# Side-chain requirements of a nanobody interface with a Rhizobium protease

A site that mixes exposed hydrophobic side chains with charged ones poses a double problem: a binder must cover the nonpolar surface without stranding charges away from water. The largely helical site examined here, on a DUF922 domain-containing Zn-dependent protease from Rhizobium, was of this kind. All structures and binding outcomes described below were computed by a predictive model, not measured.

Target sequence: MSRTVLALTFALVAASPLGAQEAGGWKPTEKIERYAISGQSELDLYKSIGDKGPMVHGGKVRAIAYTDFKLTWTRRYENDASGGCRIAENTPNVTIIYRVPKPAGRLTPSVKARWDTFEAGIETHERQHGRFIMEMVRRMVAETSGLSAANDPSCKKVRAELTRRLGAAFKEKSGKDAAFDKAEMGDGGTVRRLVMTFVYGDQILR

Starting nanobody: DVQLVESGGGLVQPGGSLRLSCAASESIRNLAVMAWYRQGPGEQRELVAVIMRIVGPTYADSVKGRFTISRDNAKNMVYLLMSNLRPEDTAVYYCNRYDGNPWGQGTQVTVSS

This is the structural model for those sequences.
Amino acid sequence: MSRTVLALTFALVAASPLGAQEAGGWKPTEKIERYAISGQSELDLYKSIGDKGPMVHGGKVRAIAYTDFKLTWTRRYENDASGGCRIAENTPNVTIIYRVPKPAGRLTPSVKARWDTFEAGIETHERQHGRFIMEMVRRMVAETSGLSAANDPSCKKVRAELTRRLGAAFKEKSGKDAAFDKAEMGDGGTVRRLVMTFVYGDQILR
Amino acid sequence: DVQLVESGGGLVQPGGSLRLSCAASESIRNLAVMAWYRQGPGEQRELVAVIMRIVGPTYADSVKGRFTISRDNAKNMVYLLMSNLRPEDTAVYYCNRYDGNPWGQGTQVTVSS
């Protein structure tokens, strides 16, 4: 979906598991995992999210939705004749996993319409986290492909520097996640407004 | 049904502060929504502040920046800290949860000009 970046009006009705191929020939996978919630009213559905939603921060905080990822690498190291080491192959395998609620039972047309609006807004929020993950992986590829060190027969120097660069990229992504969530869930934020609109209707948000 | 008892109202000058308290008959930790409402003379009951699980508090525009809703799960209490009070804030204040729980007696707040 490389052209999706150029067309800001792209409607993301559903995540594509066959996203755009990245430079270097790798391709991310996206998955949507749904957790069942019960209830037939907006408040009952919201209560059920609070009971069944993903646990974050070491099991202390319940979330409405959560974006996770699995990242592995196909790597090969090569020594040169002088005893140096370099990364010769460096391909990421990334899966982005969106965990979102799904009502288990039938909803009236009115409640379903309001649920669909709420769900679409939550999915839009979670897809931004997916974009932060992709930014992180792109940075990791750019900064670690071809990484080398002299006098490194066991590749310990290259591995140490690799670990440092991966950690820096993860730290940057974690900061972006936190700032985005703070803004969206804070006063006047989009997620705050989605929840208030869903549970209390439009008048609460005046 | 959860029994809710409001307290902490009184007579204050404009610009003054009060803290209202809402004592609940059972644990509030797992309640999805707790809220403060008010009803002025001849007016309909209106939502003032909401505290929800997962997301933070939300306020009516008329009180935003002046009122703070909070809860203390250990004491089973919900609070409304009211600052910079105005005559328009004169009302009976009620706490409740969203889903049709019976109303308490409320607590009178009177801001005299």

Numbering runs sequentially along each chain and follows no antibody scheme. Each variant was made from, and compared with, the working design, meaning the best nanobody up to that point.

## CDR2 and its neighbouring loops

The first variant combined p.Ile54Pro, p.Gly56Arg, p.Pro57Glu and p.Asp99Asn. Binder Ile54 had rested against target Tyr46, Ile49 and Ile64, the backbones of Gly56 and Pro57 had hydrogen-bonded to target Arg192, and Asp99 had touched target Leu43. Predicted affinity was lower, and no reliable binding geometry emerged. Moving a proline and removing a glycine may have reshaped CDR2.

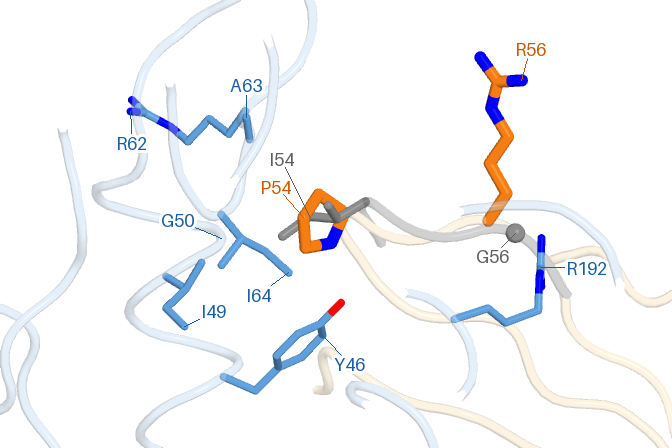
Mutations p.Ile54Pro and p.Gly56Arg near target Tyr46, Ile64 and Arg192, with old side chains gray, new ones orange and target residues blue. In every panel, a dashed line is a polar contact in that particular model; the text goes by what most predictions agree on, which may be fewer bonds.

The mutations p.Thr58Asp and p.Asp99Tyr replaced residues lying against target Met196 and Leu43, respectively. The pair was predicted to be damaging. The new contacts were uncertain, although a carboxylate would plausibly make a poor neighbour for methionine.

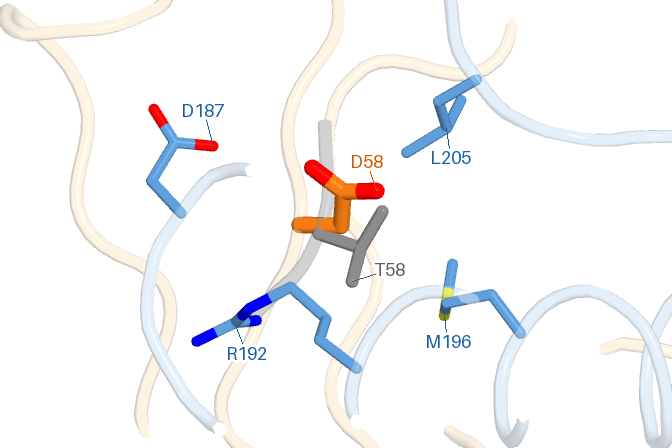
Mutation p.Thr58Asp with target Asp187, Arg192 and Met196.

Next, p.Thr58Asp was paired with p.Ile54Leu, altering the contact with target Met196 and that with target Tyr46, Ile49 and Ile64. Predicted affinity fell, and the nanobody could not be placed with confidence. The new charge was the more drastic change and hence the likelier cause.

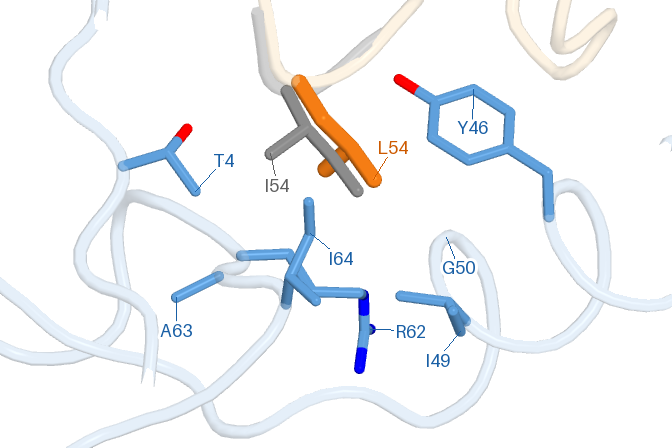
Mutation p.Ile54Leu with target Tyr46, Ile49 and Ile64.

Another variant carried p.Gly56Ile, beside target Arg192, and p.Tyr98Trp in CDR3. Binder Tyr98 had contacted target Leu43 and Tyr200 and hydrogen-bonded to the backbone of target Val199. These mutations were predicted to be harmful. Both added bulk, but without a dependable complex, crowding remained a conjecture.

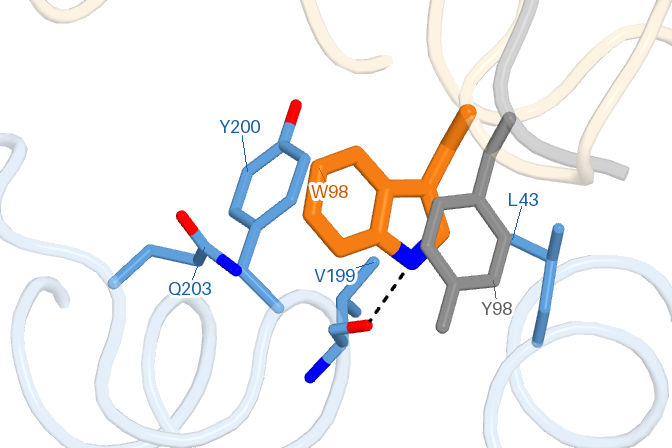
Mutation p.Tyr98Trp with target Leu43, Val199 and Tyr200.

In CDR1, p.Ala32Asn and p.Val33Met changed residues touching target Lys47 and Tyr200, while the accompanying p.Gly56Glu and p.Pro57Asp changed those bonded to target Arg192. The result was lower predicted affinity with no settled orientation. Acids near an arginine might seem attractive, but the original bonds came from the backbone and may have depended on its shape.

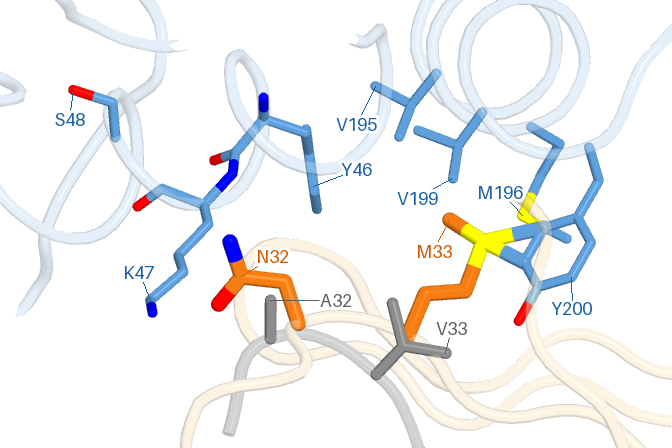
Mutations p.Ala32Asn and p.Val33Met with target Tyr46, Lys47 and Tyr200.

## Contacts around target Tyr46 and Val195

The mutations p.Met52Leu and p.Arg53Lys were made together. Binder Met52 had lain among target Tyr46, Val195, Met196, Val199 and Tyr200; Arg53 had hydrogen-bonded to target Tyr46 and Gly50 and formed a salt bridge with target Asp51. The exchange was predicted to be tolerated, but brought no gain and was not retained. Leu52 kept target Tyr46 and Met196, while Lys53 kept the hydrogen bonds without the salt bridge. Nearby, binder Val50 reached target Met196, Ile54 traded target Tyr46 for Arg62, and Gly56 lost its bond to target Arg192. Preserving hydrophobicity and charge apparently let the loop adjust.

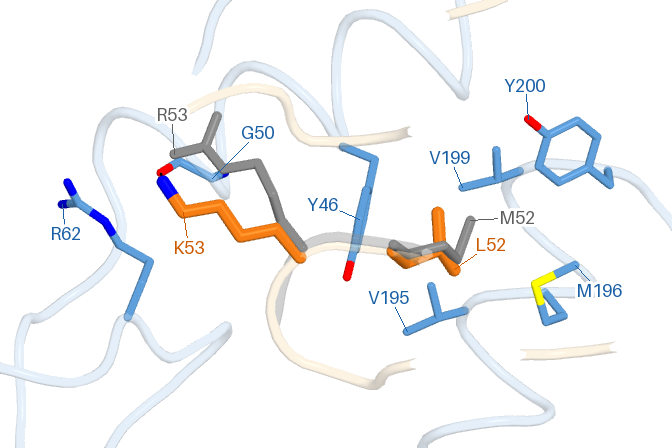
Mutations p.Met52Leu and p.Arg53Lys with target Tyr46, Gly50 and Met196.

The next variant comprised p.Ala35Gly, p.Ile54Lys, p.Val55Ala and p.Asp99Pro. Binder Ala35 had grazed target Tyr200, Ile54 had covered the patch around target Ile49, Val55 had met target Met185, Arg192 and Val195, and Asp99 had touched target Leu43. Predicted affinity was lower. No trustworthy contacts were obtained, but lysine at 54 and a shorter side chain at 55 could both have weakened nonpolar packing.

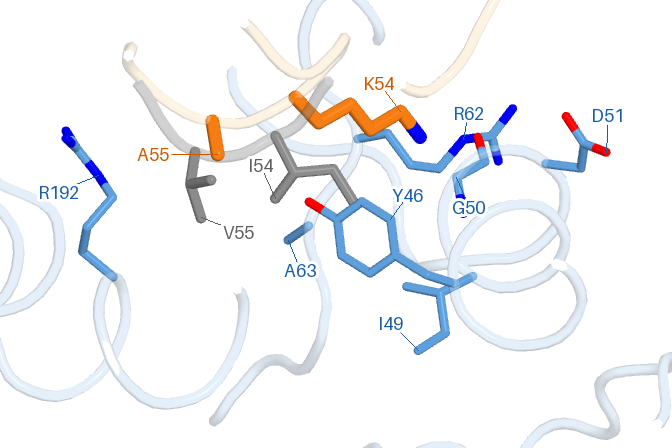
Mutations p.Ile54Lys and p.Val55Ala, overlaid on the working design's pose, with target Tyr46, Ile49 and Arg192.

Together, p.Ala32Asp, p.Val33Trp, p.Val50Trp and p.Arg53Met replaced the alanine beside target Lys47, the valines against target Tyr200 and the arginine paired with target Asp51. This set was predicted to be damaging and left the binding mode unresolved. The tryptophans may have been too large for the space around the tyrosine.

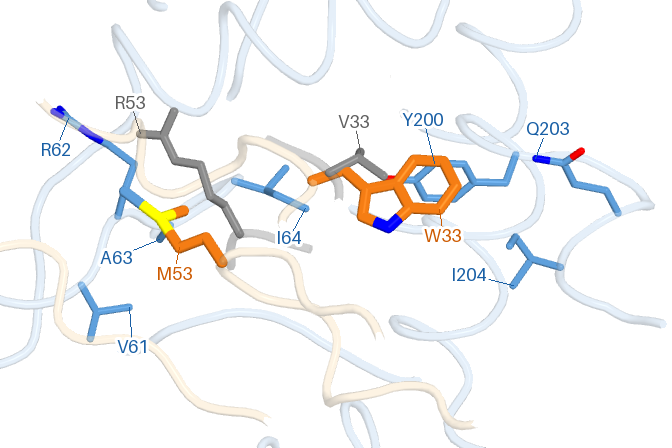
Mutations p.Arg53Met and p.Val33Trp with target Arg62, Ile64 and Tyr200.

With p.Val55Glu, p.Gly56Val, p.Pro57His and p.Asp99Ile, the changes fell on the segment facing target Met185, Arg192 and Val195, and on a contact with target Leu43. Predicted affinity dropped, and no convincing complex was found. Charge at a hydrophobic contact and loss of glycine's flexibility were both possible causes.

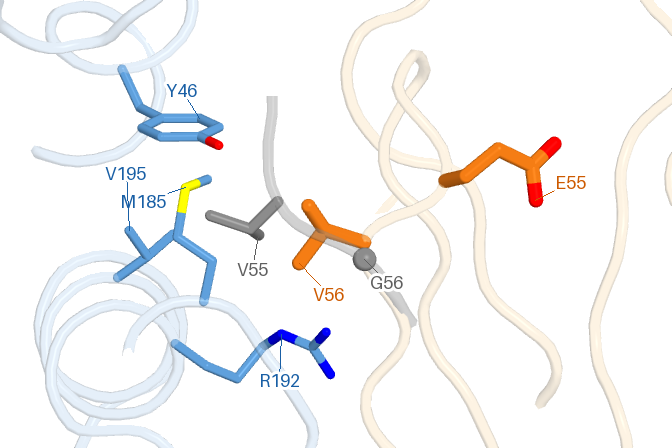
Mutations p.Val55Glu and p.Gly56Val, overlaid on the working design's pose, with target Met185, Arg192 and Val195.

## The surroundings of target Tyr200

The combination of p.Val33Ala and p.Thr58Asp altered residues that had touched target Tyr200 and Met196. It was predicted to be harmful, with no reliable placement. Every variant containing Asp58 had now fared worse, which suggested that the site disfavoured this acid, although it was never tested alone.

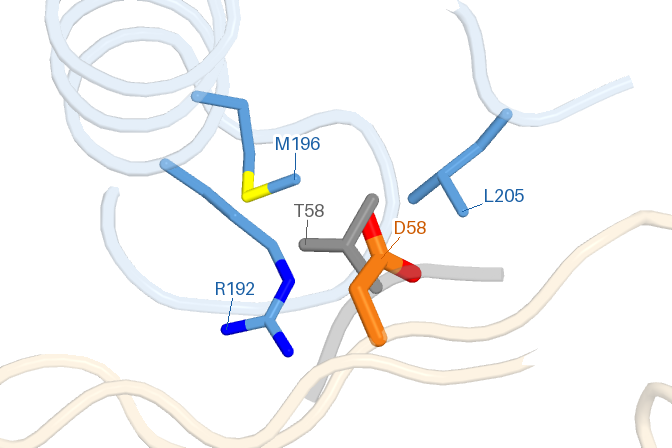
Mutation p.Thr58Asp with target Arg192, Met196 and Leu205.

Still on the starting sequence, p.Met34Val was combined with p.Tyr98Thr. Binder Met34 had made no consistent contact, whereas Tyr98 had engaged target Leu43, Tyr200 and the Val199 backbone. Predicted affinity was much higher, and this variant became the working design. Thr98 gave up the hydrogen bond but still met target Leu43 and Tyr200, and Val34 only brushed the latter. Elsewhere, binder Val33 gained target Tyr46, Ala35 settled against target Tyr200, and framework Tyr37 hydrogen-bonded to target Gln203. Binder Arg53 also no longer lay close to the like charge of target Arg62. A smaller residue at 98 may have let the surfaces fit more closely, though an internal effect of Val34 could not be excluded.

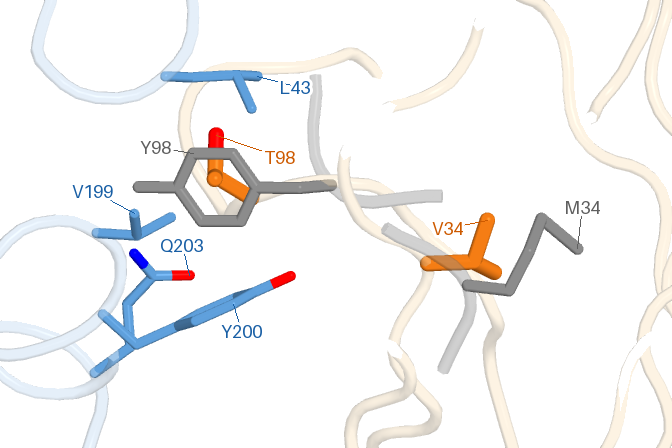
Mutations p.Tyr98Thr and p.Met34Val with target Leu43, Tyr200 and Gln203.

This design then received p.Val33Glu, p.Arg53Leu, p.Arg97Phe and p.Thr98Ile. Binder Val33, Arg97 and Thr98 had all engaged target Leu43 and Tyr200, while Arg53 had paired with target Asp51. The combination was predicted to be severely damaging, and its contacts could not be assigned. Burying glutamate among nonpolar groups was one plausible cost, and leucine could not have sustained the salt bridge.

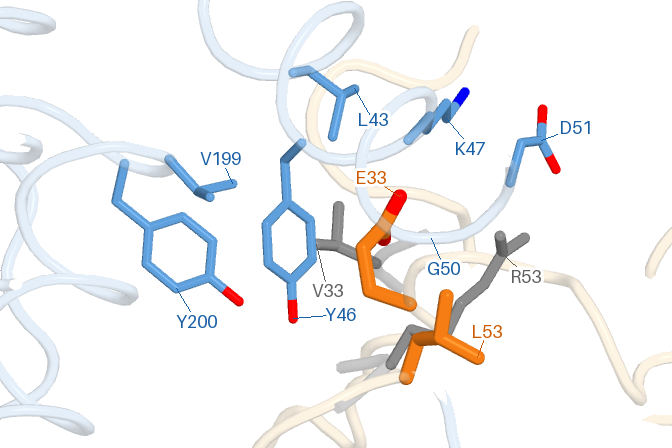
Mutations p.Arg53Leu and p.Val33Glu with target Tyr46, Asp51 and Tyr200.

## The CDR2 surface and the polar rim

The mutations p.Val55Thr and p.Gly56Glu replaced a valine set against target Met185, Arg192 and Val195 and a glycine that now only skirted that arginine. Predicted affinity was far lower, without a well-defined complex. Threonine resembles valine in shape, so its polarity, or the loss of glycine, seemed a likelier explanation than bulk at 55.

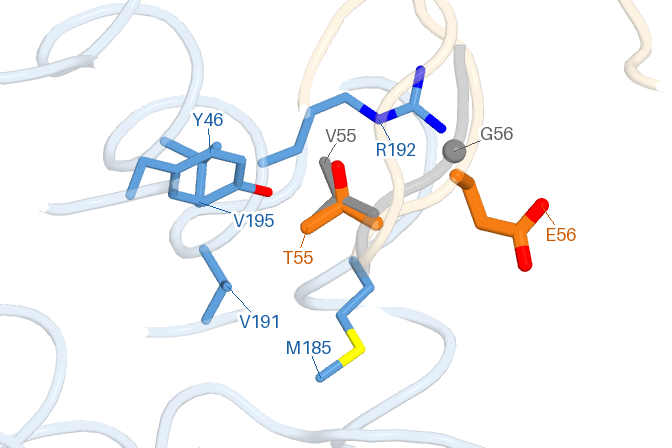
Mutations p.Val55Thr and p.Gly56Glu with target Met185, Arg192 and Val195.

A further variant joined p.Ile28Val, p.Val33Ala, p.Met52Leu and p.Ile54Leu. Binder Ile28 had lacked a stable contact, and Val33 had touched target Leu43, Tyr46 and Tyr200. Met52 had met target Tyr46, Val195, Met196 and Tyr200, and Ile54 target Tyr46 and Ile64. The set was predicted to be advantageous and was carried forward. Leu54 additionally reached target Ile49 and Arg62, Leu52 exchanged target Tyr200 for Val199, Ala33 kept only target Tyr200, and Val28 still had no regular partner. Better-fitting nonpolar shapes probably contributed, although no single mutation could be credited. Ala33 and Leu54 had each appeared earlier with Asp58, so this result strengthened the suspicion against that acid.

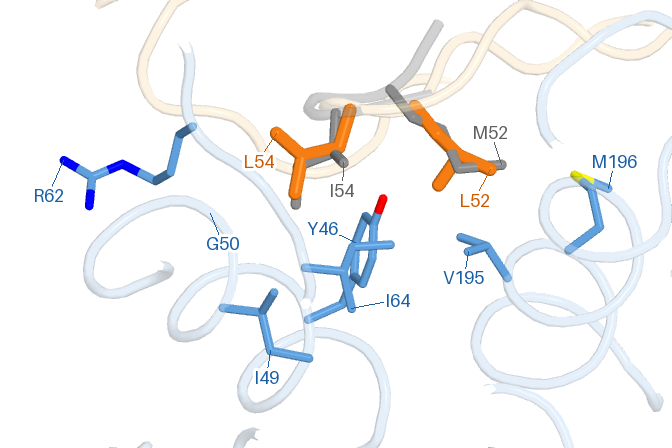
Mutations p.Ile54Leu and p.Met52Leu with target Tyr46, Ile49, Ile64 and Met196.

In the pair p.Arg53Lys and p.Asp99Glu, the outgoing arginine had engaged target Tyr46, Gly50 and Asp51, and the aspartate had hydrogen-bonded to target Gln203. Predicted affinity was essentially unchanged, and the working design was kept. Lys53 retained only its backbone bond to target Tyr46. Glu99 touched target Gln203 without hydrogen bonding but formed a salt bridge with target Arg206, while binder Leu52 gained target Tyr200. Gains and losses may have cancelled.

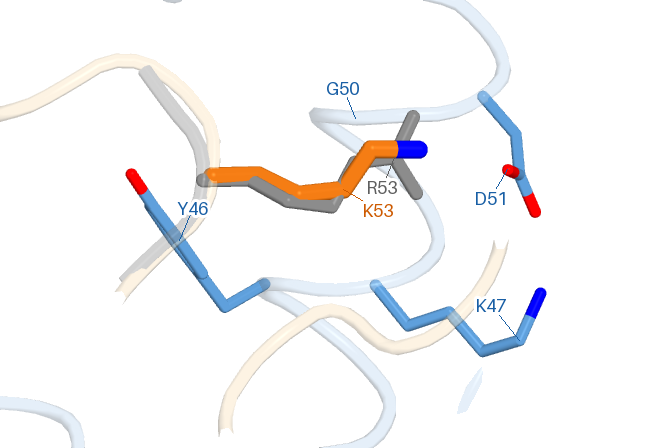
Mutation p.Arg53Lys with target Tyr46, Gly50 and Asp51.

The mutations p.Leu54Ser, p.Val55Ala, p.Pro57Arg and p.Thr58Ile all lay in CDR2. The old residues had contacted, in order, the patch around target Ile49 and Ile64, then target Val195, Arg192 and Met196. This variant was predicted to be very harmful and gave no credible arrangement. Reduced hydrophobic cover and loss of proline's rigidity were reasonable, but inseparable, explanations.

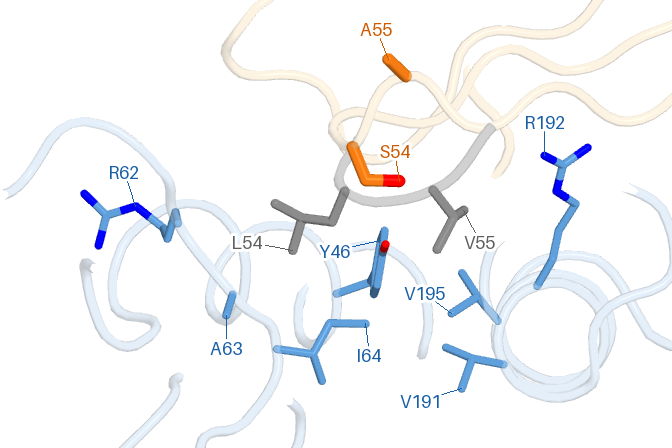
Mutations p.Leu54Ser and p.Val55Ala, overlaid on the working design's pose, with target Tyr46, Ile64 and Val195.

## The interface as a whole

The best design carried p.Ile28Val, p.Val33Ala, p.Met34Val, p.Met52Leu, p.Ile54Leu and p.Tyr98Thr. Its predicted affinity was much higher than that of the starting nanobody, and its interface was modelled with moderate confidence.

Final nanobody: DVQLVESGGGLVQPGGSLRLSCAASESVRNLAAVAWYRQGPGEQRELVAVILRLVGPTYADSVKGRFTISRDNAKNMVYLLMSNLRPEDTAVYYCNRTDGNPWGQGTQVTVSS

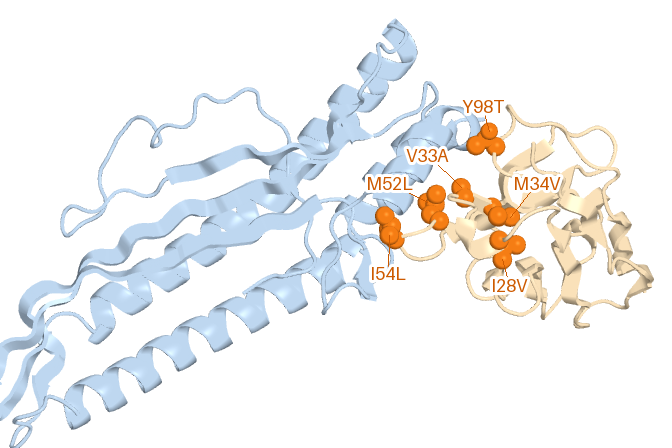
The final complex, with the target pale blue, the binder pale orange and side chains that differ from the start as orange spheres.

The predictions favoured aliphatic side chains in CDR2: leucine at 52 between target Tyr46 and the helix bearing Met196, leucine at 54 against target Ile49 and Ile64, and valine at 55 on target Val195. Around target Tyr200 they favoured compact binder residues, namely Ala33, Ala35, Val50 and Thr98, the last introduced together with Val34. Polar contacts completed the site, with binder Arg53 facing target Gly50 and Asp51, and binder Tyr37 and Asp99 facing target Gln203. Charge-preserving exchanges at 53 and 99 were predicted to be harmless.

The predictions disfavoured variants that placed charge at the packing positions 33, 54, 55 or 58, set tryptophan beside target Tyr200, or replaced binder Gly56 or Pro57 near target Arg192. Because mutations always came in groups, these preferences remained inferences, but together they pointed to modest nonpolar side chains on a CDR2 backbone of preserved shape.